# Fitting an antibody to a glutamate-rich surface

How does a protein grip a surface crowded with charge? Charged groups are comfortable in water, and covering them costs energy unless they find suitable partners. The site here, on a pyridoxamine 5'-phosphate oxidase family protein from Hymenobacteraceae, mixes many glutamates with a few basic and nonpolar side chains.

The target sequence: MLGELNQTQIDYVLRSQAVGRLGCCAGGQVYIVPITYVYEDPYIYGHTKEGLKVNMMRKNPHVCFEVDIIQNLANWQSVILQGEYEELSGQENQQALEIIKSRITPLLSSEFILPAASPDIHHSITASRLVRVSYRILINHKTGRYEKR

The starting binder, an antibody Fv: VH: EVQLQESGPSLVKPSQTLSLTCSVTGDSFNINQVSWIRKFPGNKLEYMGYITYRDLTYYHPSLKSRISITRDTSKNQHYLQLSSVTTEDTATYYCANRRLEYWGEGTLVTVSA VL: DIVLTQSPATLSVTPGDSVSLSCRASQSIGHRLHWYQQKSHESPRLLIKYVDVLESGIPSRFSGSGSGTDFTLSINSVETEDFGMYFCQQDYKDPFTFGGGTKLEIK

Folding the sequences together gives this model.
Amino acid sequence: MLGELNQTQIDYVLRSQAVGRLGCCAGGQVYIVPITYVYEDPYIYGHTKEGLKVNMMRKNPHVCFEVDIIQNLANWQSVILQGEYEELSGQENQQALEIIKSRITPLLSSEFILPAASPDIHHSITASRLVRVSYRILINHKTGRYEKR
Amino acid sequence: EVQLQESGPSLVKPSQTLSLTCSVTGDSFNINQVSWIRKFPGNKLEYMGYITYRDLTYYHPSLKSRISITRDTSKNQHYLQLSSVTTEDTATYYCANRRLEYWGEGTLVTVSA
Amino acid sequence: DIVLTQSPATLSVTPGDSVSLSCRASQSIGHRLHWYQQKSHESPRLLIKYVDVLESGIPSRFSGSGSGTDFTLSINSVETEDFGMYFCQQDYKDPFTFGGGTKLEIK
Repeated sequence: MLGELNQTQIDYVLRSQAVGRLGCCAGGQVYIVPITYVYEDPYIYGHTKEGLKVNMMRKNPHVCFEVDIIQNLANWQSVILQGEYEELSGQENQQALEIIKSRITPLLSSEFILPAASPDIHHSITASRLVRVSYRILINHKTGRYEKR
Repeated sequence: EVQLQESGPSLVKPSQTLSLTCSVTGDSFNINQVSWIRKFPGNKLEYMGYITYRDLTYYHPSLKSRISITRDTSKNQHYLQLSSVTTEDTATYYCANRRLEYWGEGTLVTVSA
Repeated sequence: DIVLTQSPATLSVTPGDSVSLSCRASQSIGHRLHWYQQKSHESPRLLIKYVDVLESGIPSRFSGSGSGTDFTLSINSVETEDFGMYFCQQDYKDPFTFGGGTKLEIK
């Protein structure tokens, strides 16, 4: 049975997962990367270092995001979002960091730790030299599909 | 596309409250986050404050005791109130979206006895 | 507060000239520097965001460069429609601030 998820089911998928795929496009180039995220309607929040995806989203803020729950080839749920990239600063940056911190376990939050510390690299000095960006995606549209047997 | 338009009185007396309305049209997410900016005589721009989707407000420290930014989501309208005005508040007032990508036409407000 | 100092205050040029406008921040603001144009009797218009990202619909003769504290807006071959005021703006730290502006005028 193939079908469409309702809004409650879409919200469940978004709230239950921590990693999705962010798609961005600029100058005809398409780029898709996994991101660790926090969903709090109408936003997806993230924290990352500067790089290709940030540069592309600064040029073209219209993005796509996908997240799923796949049990097997006949039982899965998938959500696709269309939205707009927002780079955060000031008070909004501090609030985003608090949202991310409260929702992400220590093992999943290594990318979201303040610049003074990062367990990913094993040395906080190295992590503190990386330029990091807090961002959110303002969700314009949500769709979901599923298969269940 | 986002469109913004300011409205309100063009003349306000000292010590009164300046009240302006910003009417916004466009996509639903951009209409909820508005900034207010004013341009003084002599081309000096001041970022007055903003309101976000969650009704979080930020106000310029010099205005904090006198300013209020609010909204009515059912009308797609945002409101600026500035109390206890003086002639130094004479300026062209703009509303814009949160990131200053789309601007209203501006409205000149003169504070004069 | 982060002070943005624009220079020169006035720049007089002939159409076809290439020009550079300076914006200097009182502290490092990374890439959080944006440029606006305001022509006579018009509202400000975003030209460049994040130092060097050209806003959609803005002619390619406009470009931006710099980082940290020193930023430049360049106009390659000024056209008659380019005369007016130019402002830099930072949104790195509250309160967000504008520069004092550079007036680009016909010589």

Residues are numbered sequentially along each chain, not by an antibody scheme. Binder residues are marked heavy or light, and all others belong to the target. Every structure and outcome here is computed, not measured.

## Round 1: heavy Phe29Pro/Asn30Thr/Thr52Asp

Q: What do these mutations do to the starting design's predicted binding?

A: They strengthen it, and all three carry forward. In CDR-H1, heavy Phe29 lay against Leu138, Ile139 and Asn140, whereas proline keeps only Leu138. Heavy residue 30 shifts its faint contact from Glu84 to Leu138. In CDR-H2, heavy residue 52 leaves Glu92 and grazes Gln95.

The gain may come from neighbours: heavy Tyr53, Arg54 and Thr57 form new hydrogen bonds to Tyr45, Gln95 and Gln91, respectively. No single mutation can be credited.

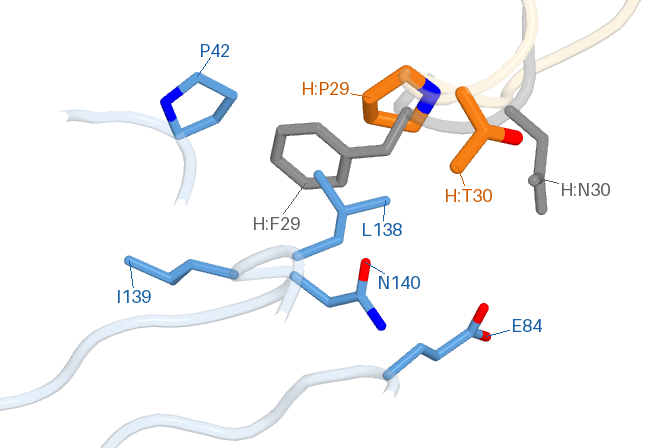
Heavy Phe29Pro/Asn30Thr near Glu84, Leu138, Ile139 and Asn140, with old side chains gray, new ones orange and target residues blue. These views use one predicted model apiece and draw its polar contacts as dashes; the discussion ignores those that don't recur across predictions.

## Round 2: heavy Gln33Tyr/Tyr53Trp/Arg99Met

Q: Going by predicted binding, keep or toss?

A: Toss, since it worsens. Heavy Gln33 gives up hydrogen bonds to Tyr43 and Arg136 for a tyrosine resting on Glu92. Heavy Trp53 still covers Pro42 and Tyr43 but lacks the bond to Tyr45, and heavy Met99 loses arginine's contact with Glu86. The lost polar interactions probably outweigh the added bulk.

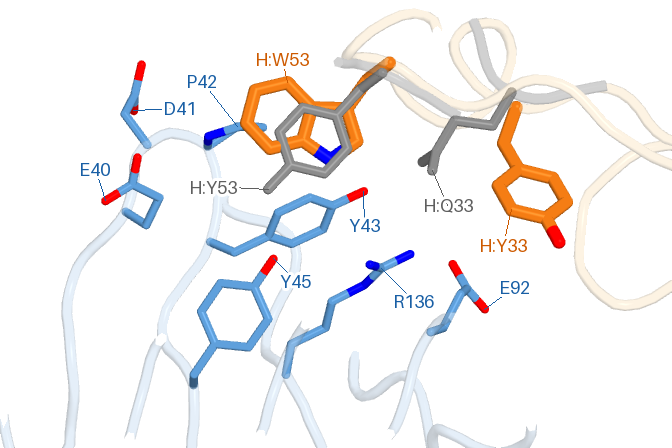
Heavy Tyr53Trp/Gln33Tyr with Pro42, Tyr43, Tyr45, Glu92 and Arg136.

## Round 3: light His31Tyr

Q: Is this variant expected to bind less well than the best design so far?

A: No, about as well. Either ring at this CDR-L1 position only brushes Glu50 and Arg58, so little seems to be at stake. Light His31 stays.

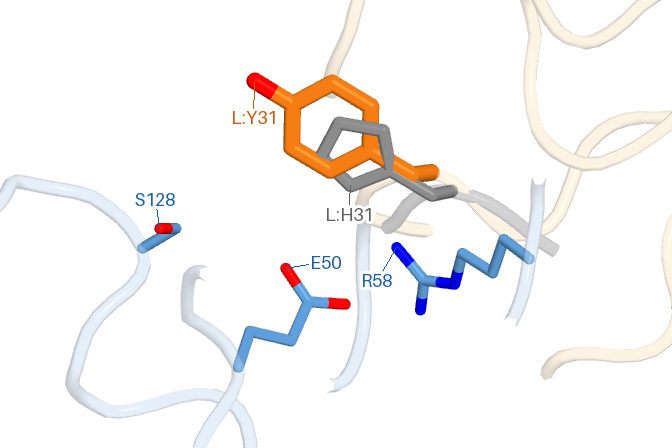
Light His31Tyr beside Glu50 and Arg58.

## Round 4: heavy Asp52Gln and light Asp94Tyr

Q: In the model, does this pair tighten or loosen the complex?

A: Neither, to any clear degree. Heavy Gln52 gains a hydrogen bond to Arg136, while light Tyr94, in CDR-L3, loses aspartate's bond to the Gln91 backbone and barely reaches Gly90. The binder shifts, forming bonds to Glu84 and Glu86 but shedding the three gained in round 1. These trades may cancel, and neither mutation is kept.

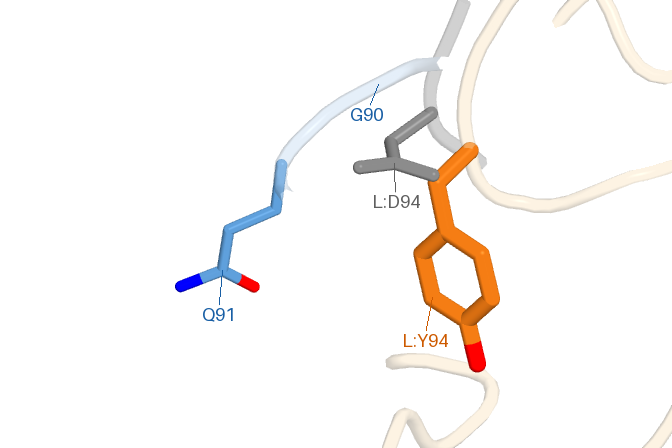
Light Asp94Tyr next to Gly90 and Gln91.

## Round 5: heavy Leu56Thr and light Arg32Ile

Q: What consequence do these mutations have for computed binding?

A: It becomes far weaker, and both are dropped. Heavy residue 56 only skims Gln95 in either form. Light Arg32, however, made a salt bridge with Glu87 and hydrogen bonds to Ser89 and the Leu88 backbone. Isoleucine can make none of these, and the binder moves. Losing the arginine is the likelier cause, though it is not tested alone.

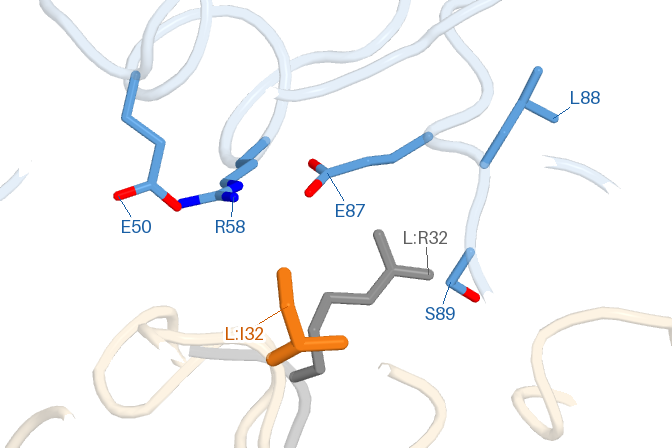
Light Arg32Ile with Glu87, Leu88 and Ser89.

## Round 6: heavy Tyr50Trp/Asp52Glu

Q: Does the modelled binding say keep or toss?

A: Toss, because it declines. Heavy Trp50 rests on Glu92 as tyrosine did. The longer heavy Glu52 reaches a salt bridge with Arg136 but also presses against negatively charged Glu92. Heavy Arg54 picks up Glu40, yet the three hydrogen bonds from round 1 vanish. Repulsion and lost bonds may cost more than the new salt bridges repay.

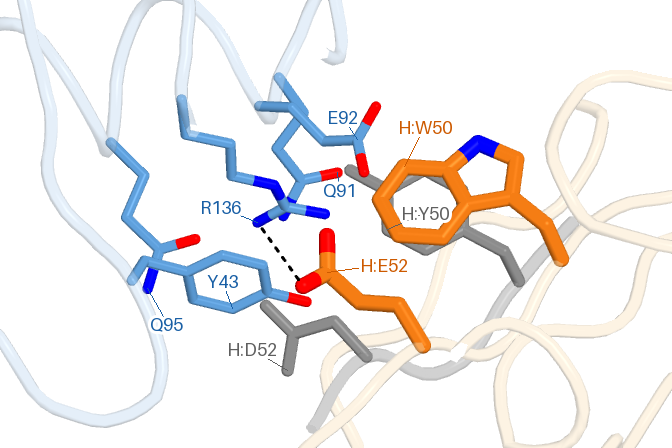
Heavy Asp52Glu/Tyr50Trp near Glu92, Gln95 and Arg136.

## Round 7: heavy Arg54Gln/Leu56Ser/Arg98Phe

Q: Is this variant predicted to bind less well than the best design so far?

A: Yes, far less well, and it is discarded. Heavy Arg54 had bonded to Gln95, heavy Leu56 had grazed it, and heavy Arg98 in CDR-H3 had formed a salt bridge with Glu92. The variant has no reliable placement, so its contacts are unknown. Removing two positive charges opposite an acidic surface is a plausible cause.

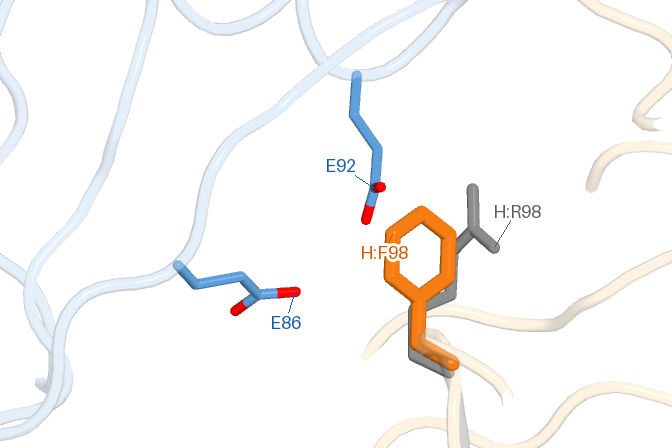
Heavy Arg98Phe near Glu86 and Glu92, with the variant laid onto the earlier design's pose.

## Round 8: heavy Arg99Val

Q: Does this mutation tighten or loosen the modelled complex?

A: It loosens it, so the arginine stays. Both side chains touch Glu86, but only arginine offers an opposite charge. Heavy Asp52 also ends up near Glu92. This lone mutation suggests that charge matters at heavy position 99, beyond simply filling space.

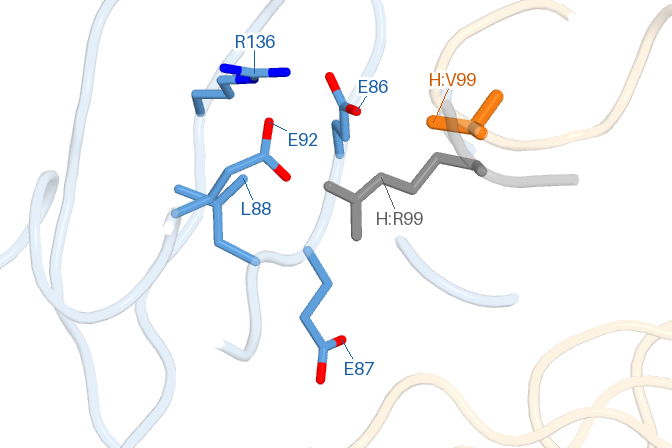
Heavy Arg99Val with Glu86, Glu92 and Arg136.

## Round 9: heavy Tyr58Trp

Q: How does predicted binding respond to this mutation?

A: It is essentially unchanged. Both aromatic side chains lie against Gln91, and the larger one finds no extra partner. Heavy Tyr58 remains.

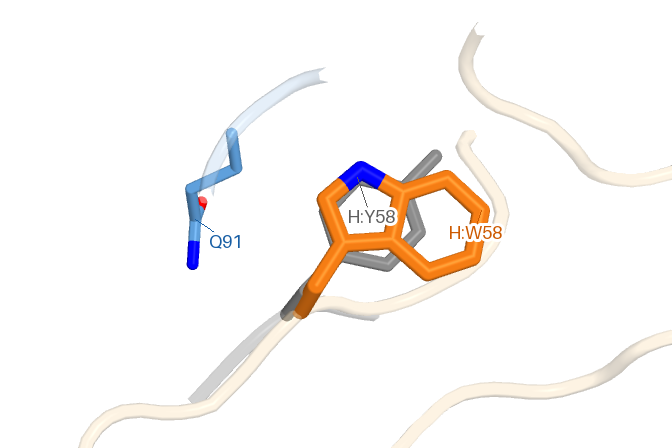
Heavy Tyr58Trp beside Gln91.

## Round 10: heavy Tyr53Leu

Q: On computed binding, is this one to keep or toss?

A: Keep, as binding improves. Leucine gives up the hydrogen bond to Tyr45 but still sits on Pro42 and Tyr43, and its backbone now bonds to Tyr43. Heavy Thr30 gains a bond to Glu84 and heavy Gln33 one to Glu86, although bonds to Gln91 and Gln95 are lost. A smaller nonpolar side chain may let the loops settle more closely against the target's strands.

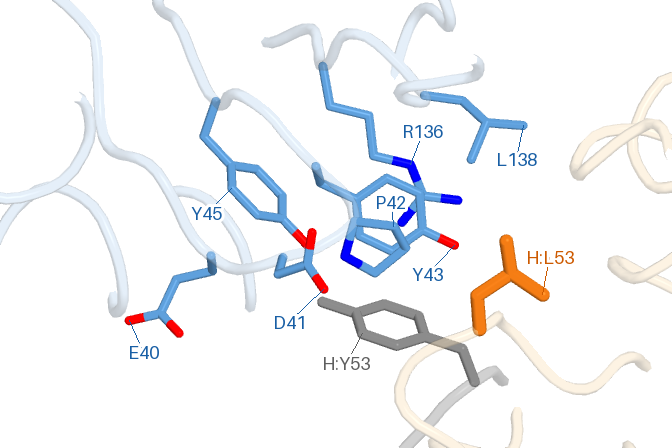
Heavy Tyr53Leu with Pro42, Tyr43, Tyr45 and Leu138.

## Round 11: heavy Thr30Pro

Q: Does the model have this variant binding less well than the best design so far?

A: No, about equally well. Proline loses the hydrogen bond to Glu84, and heavy Pro29 slips off Leu138. The contacts do not explain why this costs nothing apparent. Heavy Thr30 is retained.

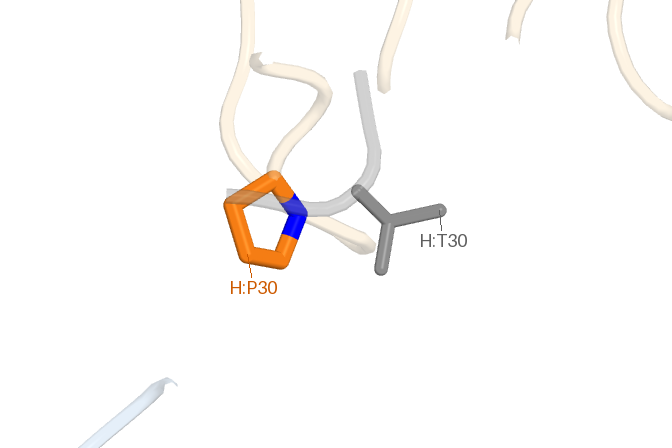
Heavy Thr30Pro, with the old binder laid onto the new pose and no target residue close enough to draw.

## Round 12: heavy Leu53Met and light Asp94Glu

Q: Is the computed complex tighter or looser with this pair?

A: Tighter, and both mutations carry forward. Heavy Met53 keeps leucine's contacts and adds Leu138. Light Glu94 holds on to Gly90 and the Gln91 backbone, though it loses aspartate's other contacts with Gln91. Heavy Ser28 takes over the Glu84 bond, and heavy Tyr50 switches its hydrogen bonding to Gln91. Flexible methionine may cover the nonpolar patch better, but the two effects cannot be separated.

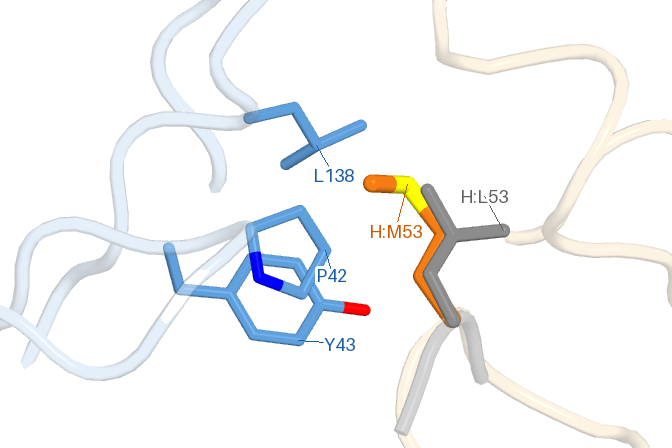
Heavy Leu53Met with Pro42, Tyr43 and Leu138.

## Round 13: heavy Arg99Tyr and light Glu94Ala

Q: What happens to expected binding with these mutations?

A: It weakens greatly, and neither is kept. Heavy Arg99 by now forms salt bridges with both Glu84 and Glu86, whereas tyrosine merely leans on Glu86. Light Ala94 lets go of Gly90 and the Gln91 backbone. Each chain loses a polar attachment, and both losses may contribute.

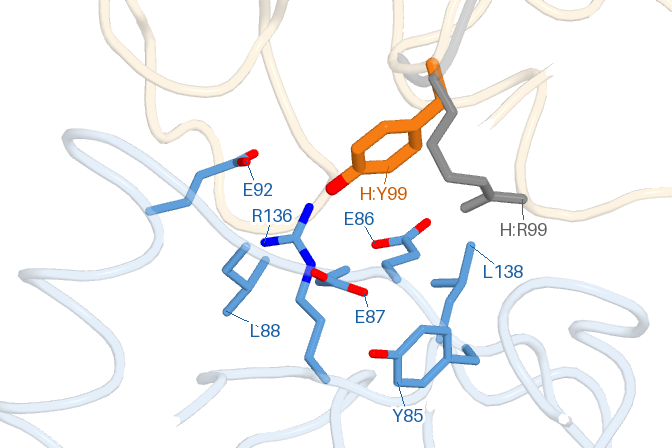
Heavy Arg99Tyr near Glu86, Glu92 and Arg136.

## Round 14: heavy Ser28Asn/Thr30Asp/Arg98Ser

Q: Keep or toss, judging by the prediction?

A: Toss, for binding worsens. Heavy Asn28 loses serine's bond to Glu84, heavy Asp30 loses threonine's faint contacts, and heavy Pro29 comes away from the target. Heavy Ser98 bonds to Glu86 and removes a positive charge from beside Arg136, but sacrifices the Glu92 salt bridge. The binder also becomes more negative, which probably suits this site poorly.

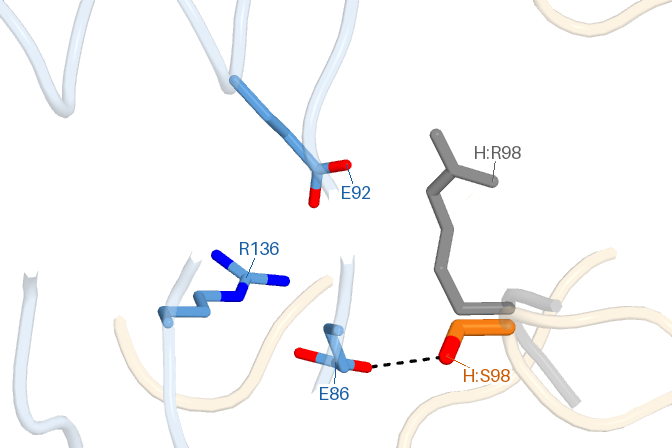
Heavy Arg98Ser with Glu86, Glu92 and Arg136.

## Round 15: heavy Tyr50Asn and light Tyr50Glu

Q: Is this variant expected to bind less well than the best design so far?

A: Yes, much less well, so both tyrosines stay. Heavy Tyr50 bonded to Gln91 and lay on Glu92, while light Tyr50, in CDR-L2, lay across Arg58 and Glu87. Neither replacement makes a lasting contact, and the binder shifts. The broad rings probably provide support that these smaller polar side chains cannot.

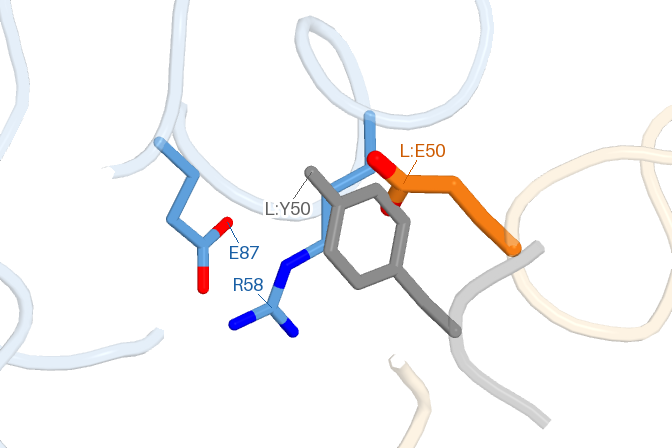
Light Tyr50Glu near Arg58 and Glu87.

## Round 16: heavy Arg99Ser and light Arg32Tyr/Val53Thr

Q: In the model, do these mutations tighten or loosen the complex?

A: They loosen it greatly and are set aside. Heavy Ser99 loses the salt bridges to Glu84 and Glu86. Light Tyr32 hydrogen-bonds to Glu87 but cannot replace arginine's charge. Light Thr53 keeps valine's contact with Lys59 and loses Arg58. The missing salt bridges are the likeliest explanation, in line with rounds 5 and 8.

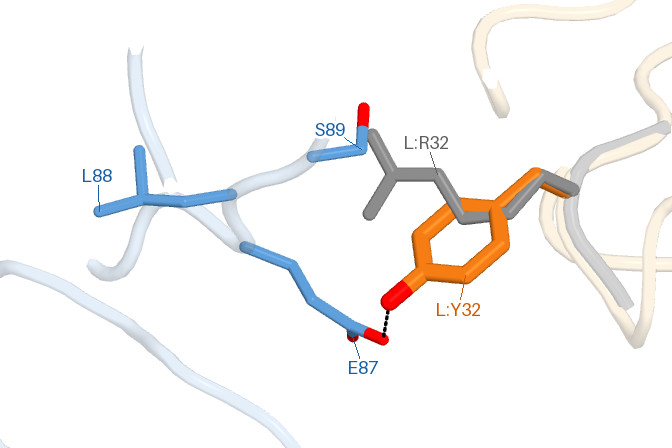
Light Arg32Tyr with Glu87, Leu88 and Ser89.

## What this target wants

The best design overall comes from round 12 and carries heavy Phe29Pro/Asn30Thr/Thr52Asp/Tyr53Met and light Asp94Glu. It is predicted to bind far better than the start, with a confidently modelled interface.

Its sequence: VH: EVQLQESGPSLVKPSQTLSLTCSVTGDSPTINQVSWIRKFPGNKLEYMGYIDMRDLTYYHPSLKSRISITRDTSKNQHYLQLSSVTTEDTATYYCANRRLEYWGEGTLVTVSA VL: DIVLTQSPATLSVTPGDSVSLSCRASQSIGHRLHWYQQKSHESPRLLIKYVDVLESGIPSRFSGSGSGTDFTLSINSVETEDFGMYFCQQDYKEPFTFGGGTKLEIK

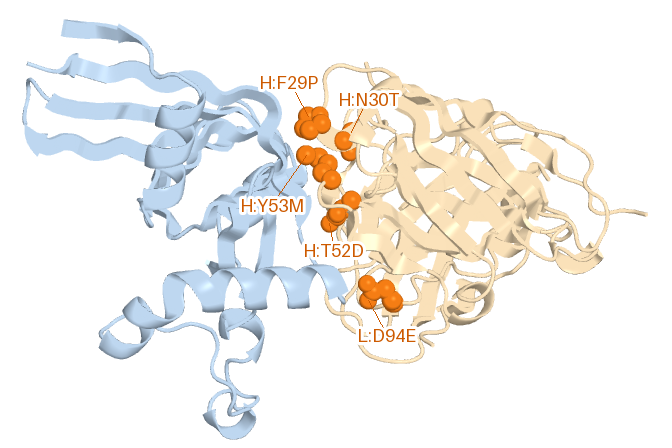
The final complex, with the target pale blue, the binder pale orange and side chains that differ from the start as orange spheres.

The predictions favor arginines facing the target's glutamates: heavy Arg99 at Glu84 and Glu86, light Arg32 at Glu87, heavy Arg98 at Glu92 and heavy Arg54 at Glu40. Every variant lacking one fares worse, although only heavy Arg99 is tested alone.

On the patch formed by Pro42, Tyr43 and Leu138, they favor a nonaromatic hydrophobic side chain, leucine or methionine, at heavy position 53. Around it, the best design uses polar partners, with heavy Gln33 bonding to Tyr43, Glu86 and Arg136, and heavy Asp52 pairing with Arg136. Position 50 of each chain appears to suit a broad ring, and light position 94 a side chain that can bond to the Gln91 backbone. Heavy positions 30 and 58 and light position 31 each tolerate the one substitution tried there alone.

The predictions argue against neutralizing the arginines, shrinking both position 50 tyrosines, or pushing a longer acidic side chain toward Glu92. Larger aromatic rings bring no predicted gain in any round that tries them.